Client: The site on this tail terminator protein, from an unclassified Caudoviricetes virus, features a loop leucine flanked by charged residues, near a helix and a strand. My binder is a nanobody, numbered sequentially.

Target: MNPIEARNAMLDRFVEAWKPTGFQYRVENMKALDGQPAIPTGDSPWAKVTIRHEDGATTSLTGAHGVRRYEAVGYIIVQLFAPSGDANTKLYELADMLVSAFTKLTPHDCITYSRQRFQEKPGATGMAQVNFFTDFSYESER

Starting nanobody: QVQLVESGGGLVQPGRSLRLSCAASGYTVSEYFNAWYRQAPGKQRELVASIFISGVTKYADSVKGRFTISRDNGKNTVYLQMNSLKPEDTAVYYCNVGFDDYWGQGTQVTVSS

In silico complex, binder last:
């Protein structure tokens, strides 16, 4: 699995969970849809998804042609934003939904997710923020 | 501005086929979640078929094995191939770009003998 395939699979899992909410989301360093502001306007909850790869390690010796297998590792951050004033009730519901989405077992999934967690963060005026995190790993060849 | 234009609807007999097209502009169809929904008179709009960013497809149980969602990046178009049509498939069909609440105008599909 290469980083593009892994990113797409990770985004698919987020998307499947997020779509039923009807709320907007953004992906870091992805060109927005035409006419879409980088930060959603209005009073609805929204999310920003960031994927970070970290250093990996070689997991096996390669066969012919010098191809190596190694574990690619990293984490996903989903910054969750919602109107303040409900003691983070909406944000905790959304964070817990994402915990469930990334602990769900799926057959033939090539990506392992672990350590789902979230933290309250200082928000902007009128908006509260909670960040959701999950670690990931997958097997890569180089 | 995002625009989604559905076409290919019509009146057909049960058991026949139609292919719906959703011509998209303002985004690249392969980079976003795309879906087909339908709404029958007096009913809520329901999700029919989805194509995810990876190319994975998912279907409502009522259409599995009969309908196929696909995309053509060269034409920037999303398709719904509808085979073995039933009277229960009669609805207005809408295409949607996932999460940003962009919808087409809809195309009517009527399945009647």
């Amino acid at each position: 699995m290469n980083p593009i395939e892994a990113r797409n699979a990770m985004l698919d899992r987020f998307v499947e969970a997020w779509k039923p909410t009807g709320f907007q989301y953004r992906v870091e360093n992805m060109k927005a849809l035409d006419g879409q502001p980088a930060i959603p306007t209005g009073d609805s909850p929204w999310a920003k998804v960031t994927i970070r790869h970290e250093d990996g390690a070689t997991t096996s010796l390669t066969g012919a042609h010098g191809v190596r297998r190694y574990e690619a590792v990293g984490y996903i951050i989903v910054q969750l934003f919602a109107p303040s004033g409900d003691a983070n009730t909406k944000l905790y519901e959304l964070a817990d939904m994402l915990v469930s989405a990334f602990t769900k077992l799926t057959p033939h999934d090539c990506i392992t997710y672990s350590r789902q967690r979230f933290q309250e963060k200082p928000g902007a005026t009128g908006m509260a923020q909670v960040n959701f995190f999950t670690d990931f790993s997958y097997e890569s060849e180089r | 501005q995002v625009q989604l234009v559905e076409s290919g609807g019509g009146l057909v007999q049960p058991g026949r086929s139609l292919r719906l097209s959703c011509a998209a502009s303002g985004y690249t169809v392969s980079e976003y979640f795309n879906a087909w929904y339908r709404q029958a008179p007096g009913k809520q709009r329901e999700l029919v078929a989805s194509i995810f960013i990876s190319g994975v497809t998912k279907y409502a149980d009522s259409v599995k094995g009969r309908f196929t969602i696909s995309r053509d990046n060269g034409k920037n178009t999303v398709y719904l191939q509808m085979n073995s049509l039933k009277p229960e498939d009669t609805a207005v069909y809408y295409c949607n770009v996932g999460f940003d609440d962009y919808w087409g105008q809809g195309t009517q599909v009527t399945v009647s003998s």

Consultant: All structures and binding effects here are computed, not measured.

Client: Can the nanobody variant p.Val97Arg + p.Gly98Asp out-bind the starting sequence?

Consultant: No, it is predicted to fall short. In CDR3, Val97 grazes target Leu33 and Gly98 has no steady partner. With both charges added, no reliable pose emerges, and neither mutation can be singled out.

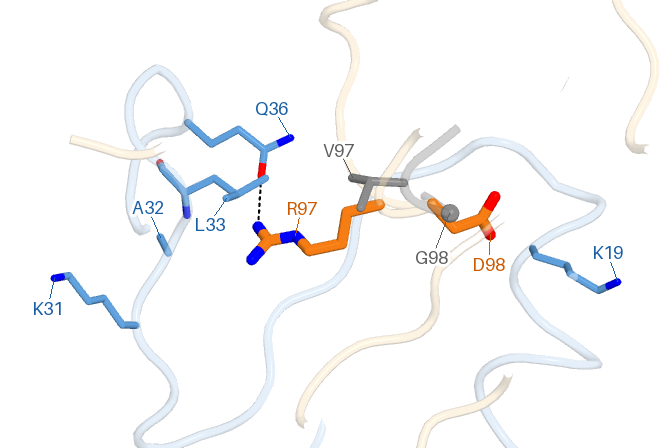
Mutations p.Val97Arg + p.Gly98Asp near target Lys19, Leu33 and Gln36, with old side chains gray, new ones orange and target residues blue. In every panel, a dashed line is a polar contact in that particular model; the text follows the consensus of the predictions, so the two can differ.

Client: Does p.Ser54Thr leave predicted affinity intact?

Consultant: Yes, it is about level, so serine stays. Both CDR2 residues touch target Asn8 and hydrogen-bond to Asp12 through backbone and side chain. The shared hydroxyl probably explains the tie.

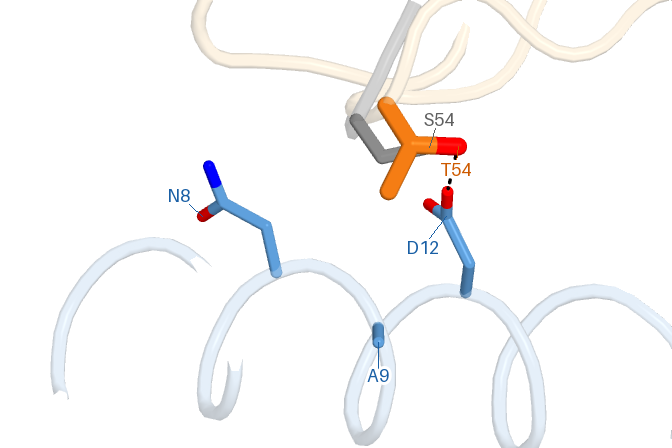
Mutation p.Ser54Thr beside target Asn8 and Asp12.

Client: Is p.Ile53Asn enhancing, neutral or detrimental?

Consultant: Detrimental, by prediction. Ile53 rests against target Asn8 and Leu11, its backbone bonding to Asp12. Asparagine leaves the pose uncertain, perhaps because a polar amide suits Leu11 poorly.

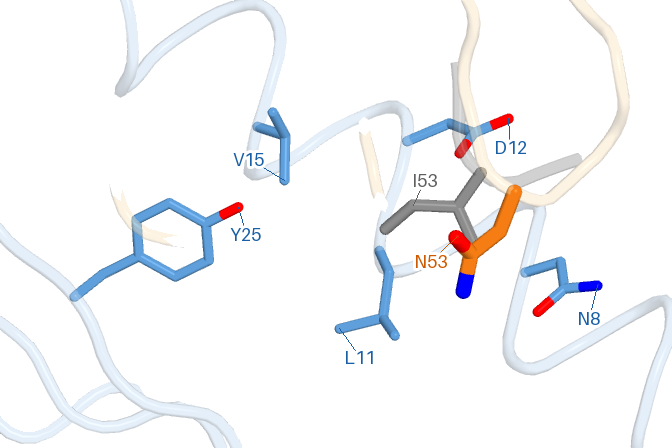
Mutation p.Ile53Asn near target Asn8, Leu11 and Asp12.

Client: Assume p.Ser54Asn is introduced. Is binding predicted to drop?

Consultant: Yes, and no convincing pose remains. Serine and threonine both offer target Asp12 a hydroxyl close to the backbone; the longer amide may not fit that geometry.

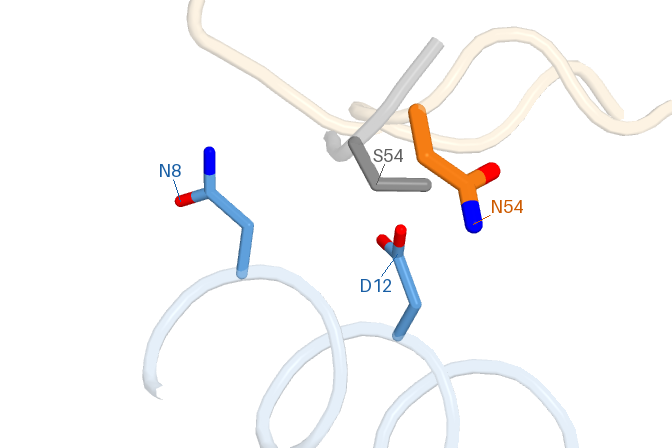
Mutation p.Ser54Asn beside target Asn8 and Asp12.

Client: Can p.Gly26Asp + p.Tyr32Phe out-bind the parent sequence?

Consultant: No, the prediction is weaker, with placement unresolved. In the parent's CDR1, Gly26 bonds backbone to backbone with target Asp34, while Tyr32 lies against Met30 and Leu33 and bonds to Lys31's backbone. Charge repulsion or the missing hydroxyl could be responsible.

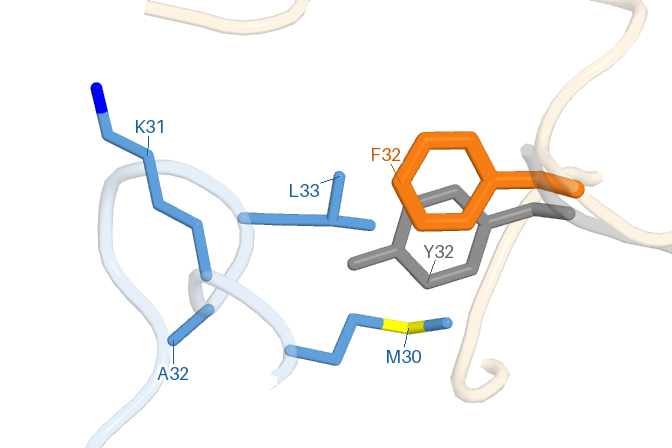
Mutation p.Tyr32Phe near target Met30, Lys31 and Leu33.

Client: Does p.Phe33Trp leave affinity intact?

Consultant: Predicted affinity actually rises greatly, making this the parent sequence. In CDR1, Phe33 touches target Val15 and Lys19. Tryptophan spans Leu11, Val15, Tyr25, Val27 and Met30 and hydrogen-bonds to Asp12. Its larger ring and NH apparently suit a hydrophobic patch with an acidic rim, although the nanobody's Ile53 loses its helix contacts.

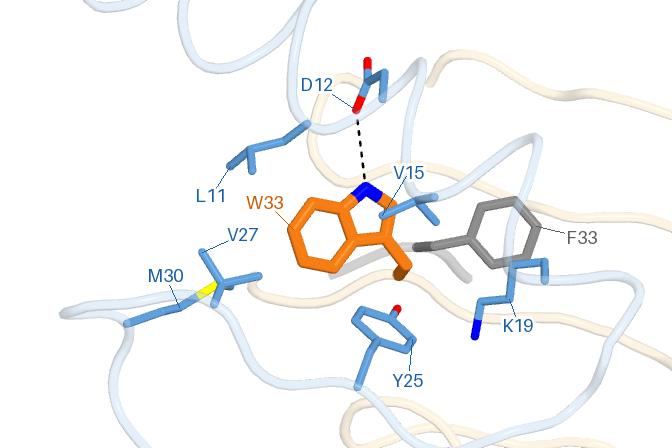
Mutation p.Phe33Trp among target Leu11, Asp12, Val15, Tyr25 and Met30.

Client: How would you classify p.Asn96Asp + p.Phe99Ile?

Consultant: Detrimental in the model. Position 96 trades a hydrogen bond to target Lys19 for a salt bridge. Isoleucine at 99 still touches Tyr25 and reaches Leu33, but loses phenylalanine's backbone bond to Tyr25 and contacts with Met30 and Gln36. The pose shifts and the nanobody's Trp33 lets go of Leu11, Asp12 and Tyr25, plausibly outweighing the salt bridge.

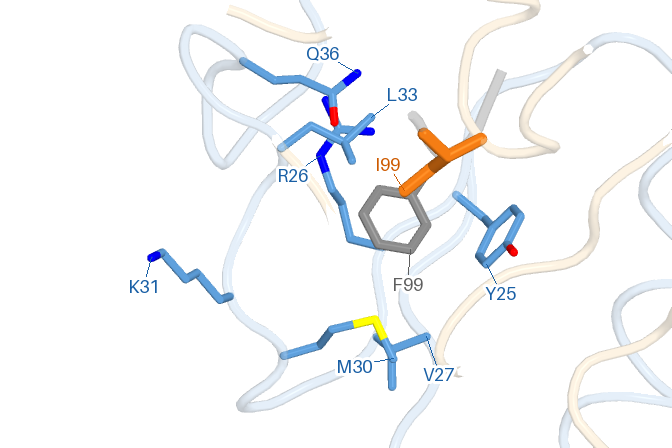
Mutation p.Phe99Ile near target Tyr25, Met30 and Leu33.

Client: Assume p.Val97Arg comes alone. Is binding predicted to drop?

Consultant: Yes, sharply. Valine only brushes target Leu33, yet arginine yields no dependable pose. A long, charged side chain may be hard to accommodate there.

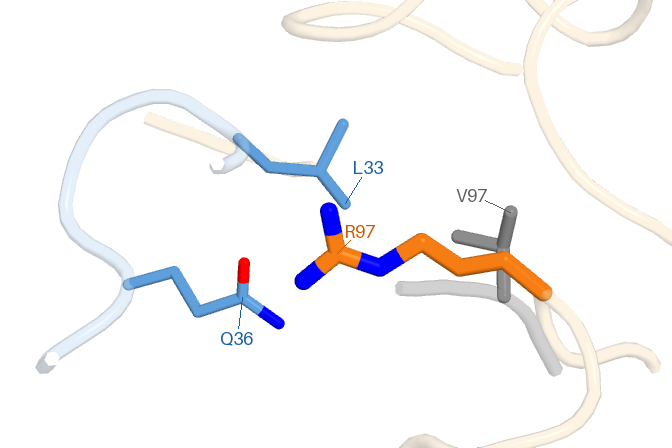
Mutation p.Val97Arg, laid onto the earlier design's pose, near target Leu33 and Gln36.

Client: Can p.Ser50Ala out-bind the parent sequence?

Consultant: No, it is predicted to fall far short, with no settled pose. Ser50 in CDR2 has no steady target partner, so contacts don't explain this.

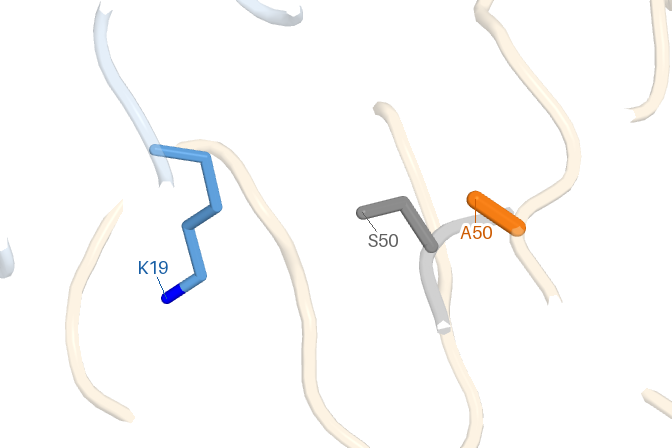
Mutation p.Ser50Ala with target Lys19.

Client: Does p.Ile53Leu leave affinity intact?

Consultant: Modelled affinity actually increases, and leucine joins the parent sequence. Ile53 now only skims target Met30, whereas leucine meets Asn8 and restores the backbone bond to Asp12, as does neighbouring Ser54. Its different branching may fit better alongside the tryptophan.

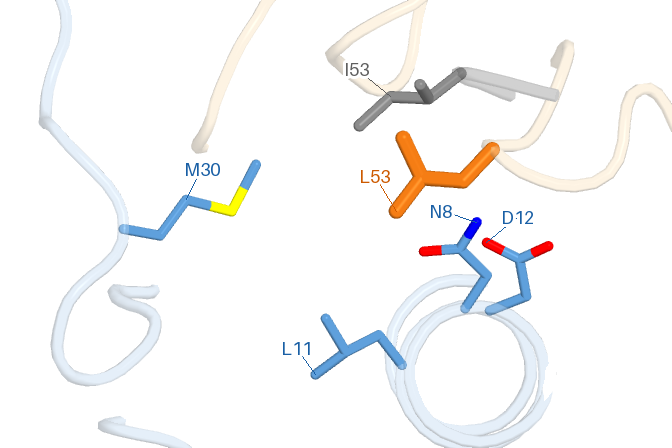
Mutation p.Ile53Leu near target Asn8, Leu11, Asp12 and Met30.

Client: Is p.Gly98Asn + p.Asp100Ser enhancing, neutral or detrimental?

Consultant: Strongly enhancing, by prediction, and both carry forward. Position 98 keeps its backbone bond to target Tyr25. Position 100 gives up Tyr25 and a salt bridge with Lys19, and just grazes Leu33. The nanobody repositions, bringing its Val2 onto target Asp34 and its Leu53 onto Leu11. That may explain the gain, but neither mutation can take individual credit.

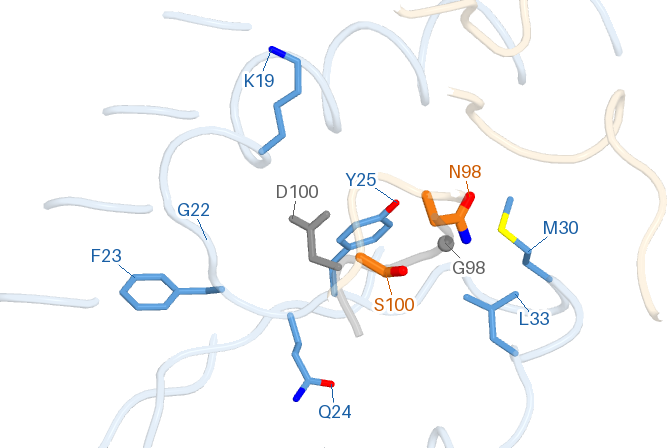
Mutations p.Gly98Asn + p.Asp100Ser near target Lys19, Tyr25 and Leu33.

Client: Assume p.Tyr27Phe + p.Val97Arg. Is binding predicted to drop?

Consultant: Yes, steeply. Neither ring at nanobody position 27 has a steady target contact, and arginine, like valine, leans on target Leu33. Contacts explain little, but arginine's earlier result makes it the suspect.

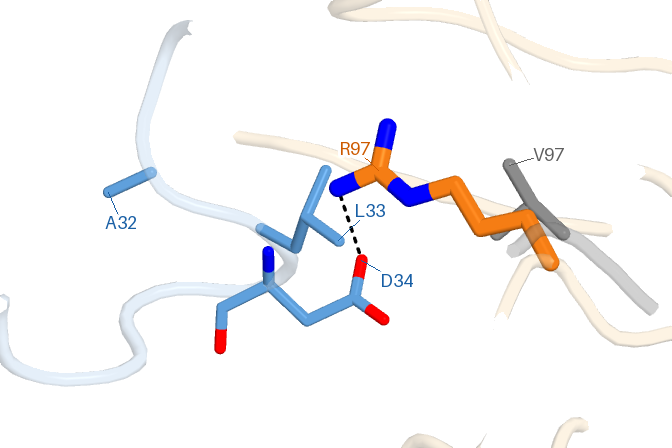
Mutation p.Val97Arg near target Ala32, Leu33 and Asp34.

Client: Can p.Glu31Asp + p.Val97Arg out-bind the parent sequence?

Consultant: No, it is predicted to be far weaker. In the parent, Glu31 of CDR1 skims target Met30 and Val97 sits against Leu33. The variant cannot be placed with confidence.

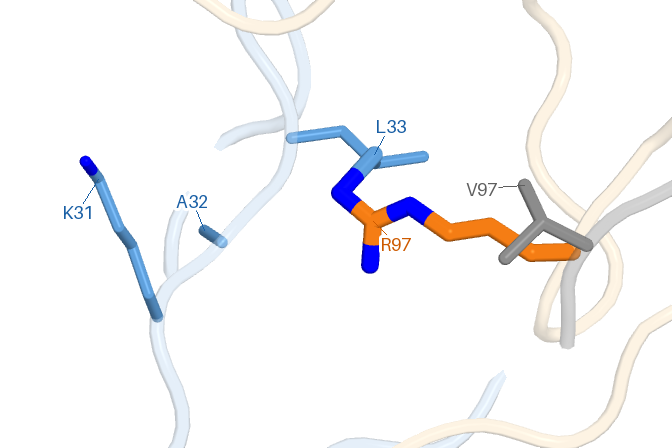
Mutation p.Val97Arg near target Lys31, Ala32 and Leu33.

Client: Does p.Glu31Asp alone leave affinity intact?

Consultant: Yes, predicted affinity is about unchanged, and glutamate stays. Either acid barely reaches target Met30, which points to arginine as the previous round's problem.

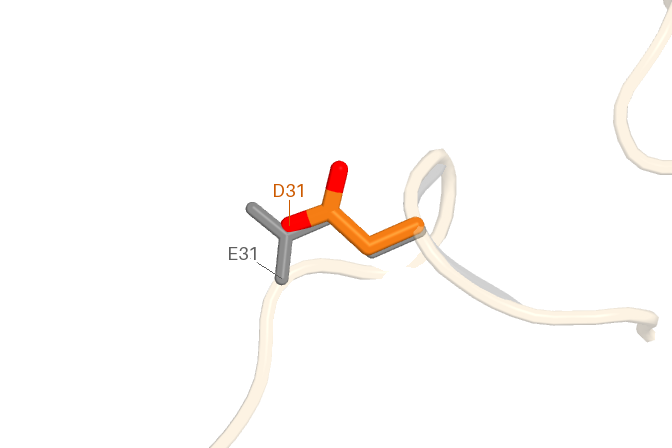
Mutation p.Glu31Asp, with no target residue close enough to draw.

Client: How would you classify p.Trp33Ala?

Consultant: Severely detrimental in the prediction. Alanine loses target Leu11, Tyr25, Met30 and the Asp12 hydrogen bond, and scarcely reaches Val15. Tryptophan beats both phenylalanine and alanine, suggesting this patch needs filling.

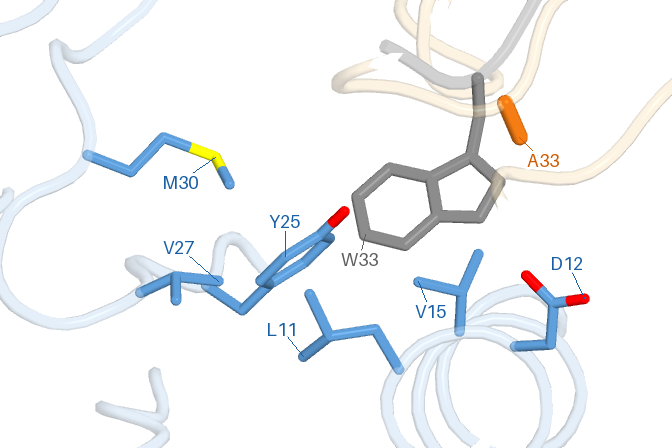
Mutation p.Trp33Ala among target Leu11, Asp12, Val15, Tyr25 and Met30.

Client: Which design comes out best?

Consultant: The one carrying p.Phe33Trp + p.Ile53Leu + p.Gly98Asn + p.Asp100Ser, predicted to bind far better than the start, with a confidently modelled interface.

Final nanobody: QVQLVESGGGLVQPGRSLRLSCAASGYTVSEYWNAWYRQAPGKQRELVASIFLSGVTKYADSVKGRFTISRDNGKNTVYLQMNSLKPEDTAVYYCNVNFSDYWGQGTQVTVSS

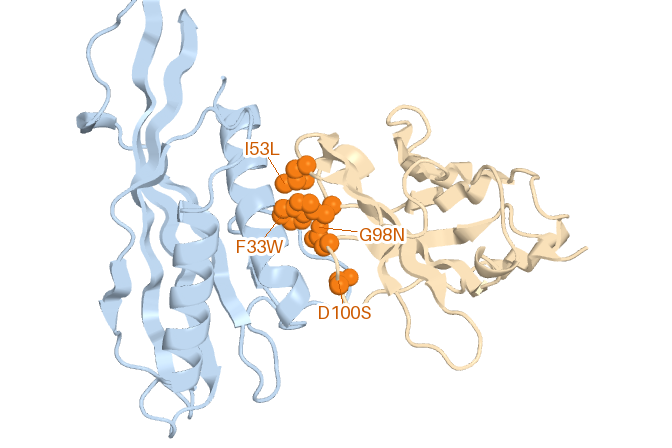
The final complex, target pale blue and nanobody pale orange, with side chains that differ from the start as orange spheres.

Client: So what does this target want?

Consultant: The predictions favor tryptophan at nanobody position 33, covering target Leu11, Val15, Tyr25 and Met30 while bonding to Asp12. Along the helix, they favor leucine at 53 and a small hydroxyl residue at 54, both also bonding to Asp12. In CDR3, they favor Asn98 with Ser100 as a pair, and valine at 97 against target Leu33.

The modelled interface also uses the nanobody's Phe52 and Phe99 against the helix, Lys58 paired with target Glu16, and Val2 and Tyr32 on the target loop, though no round tests these individually.

The predictions disfavor arginine at 97, asparagine at 53 or 54, and alanine at 33 or 50, as well as the pairs p.Gly26Asp + p.Tyr32Phe and p.Asn96Asp + p.Phe99Ile.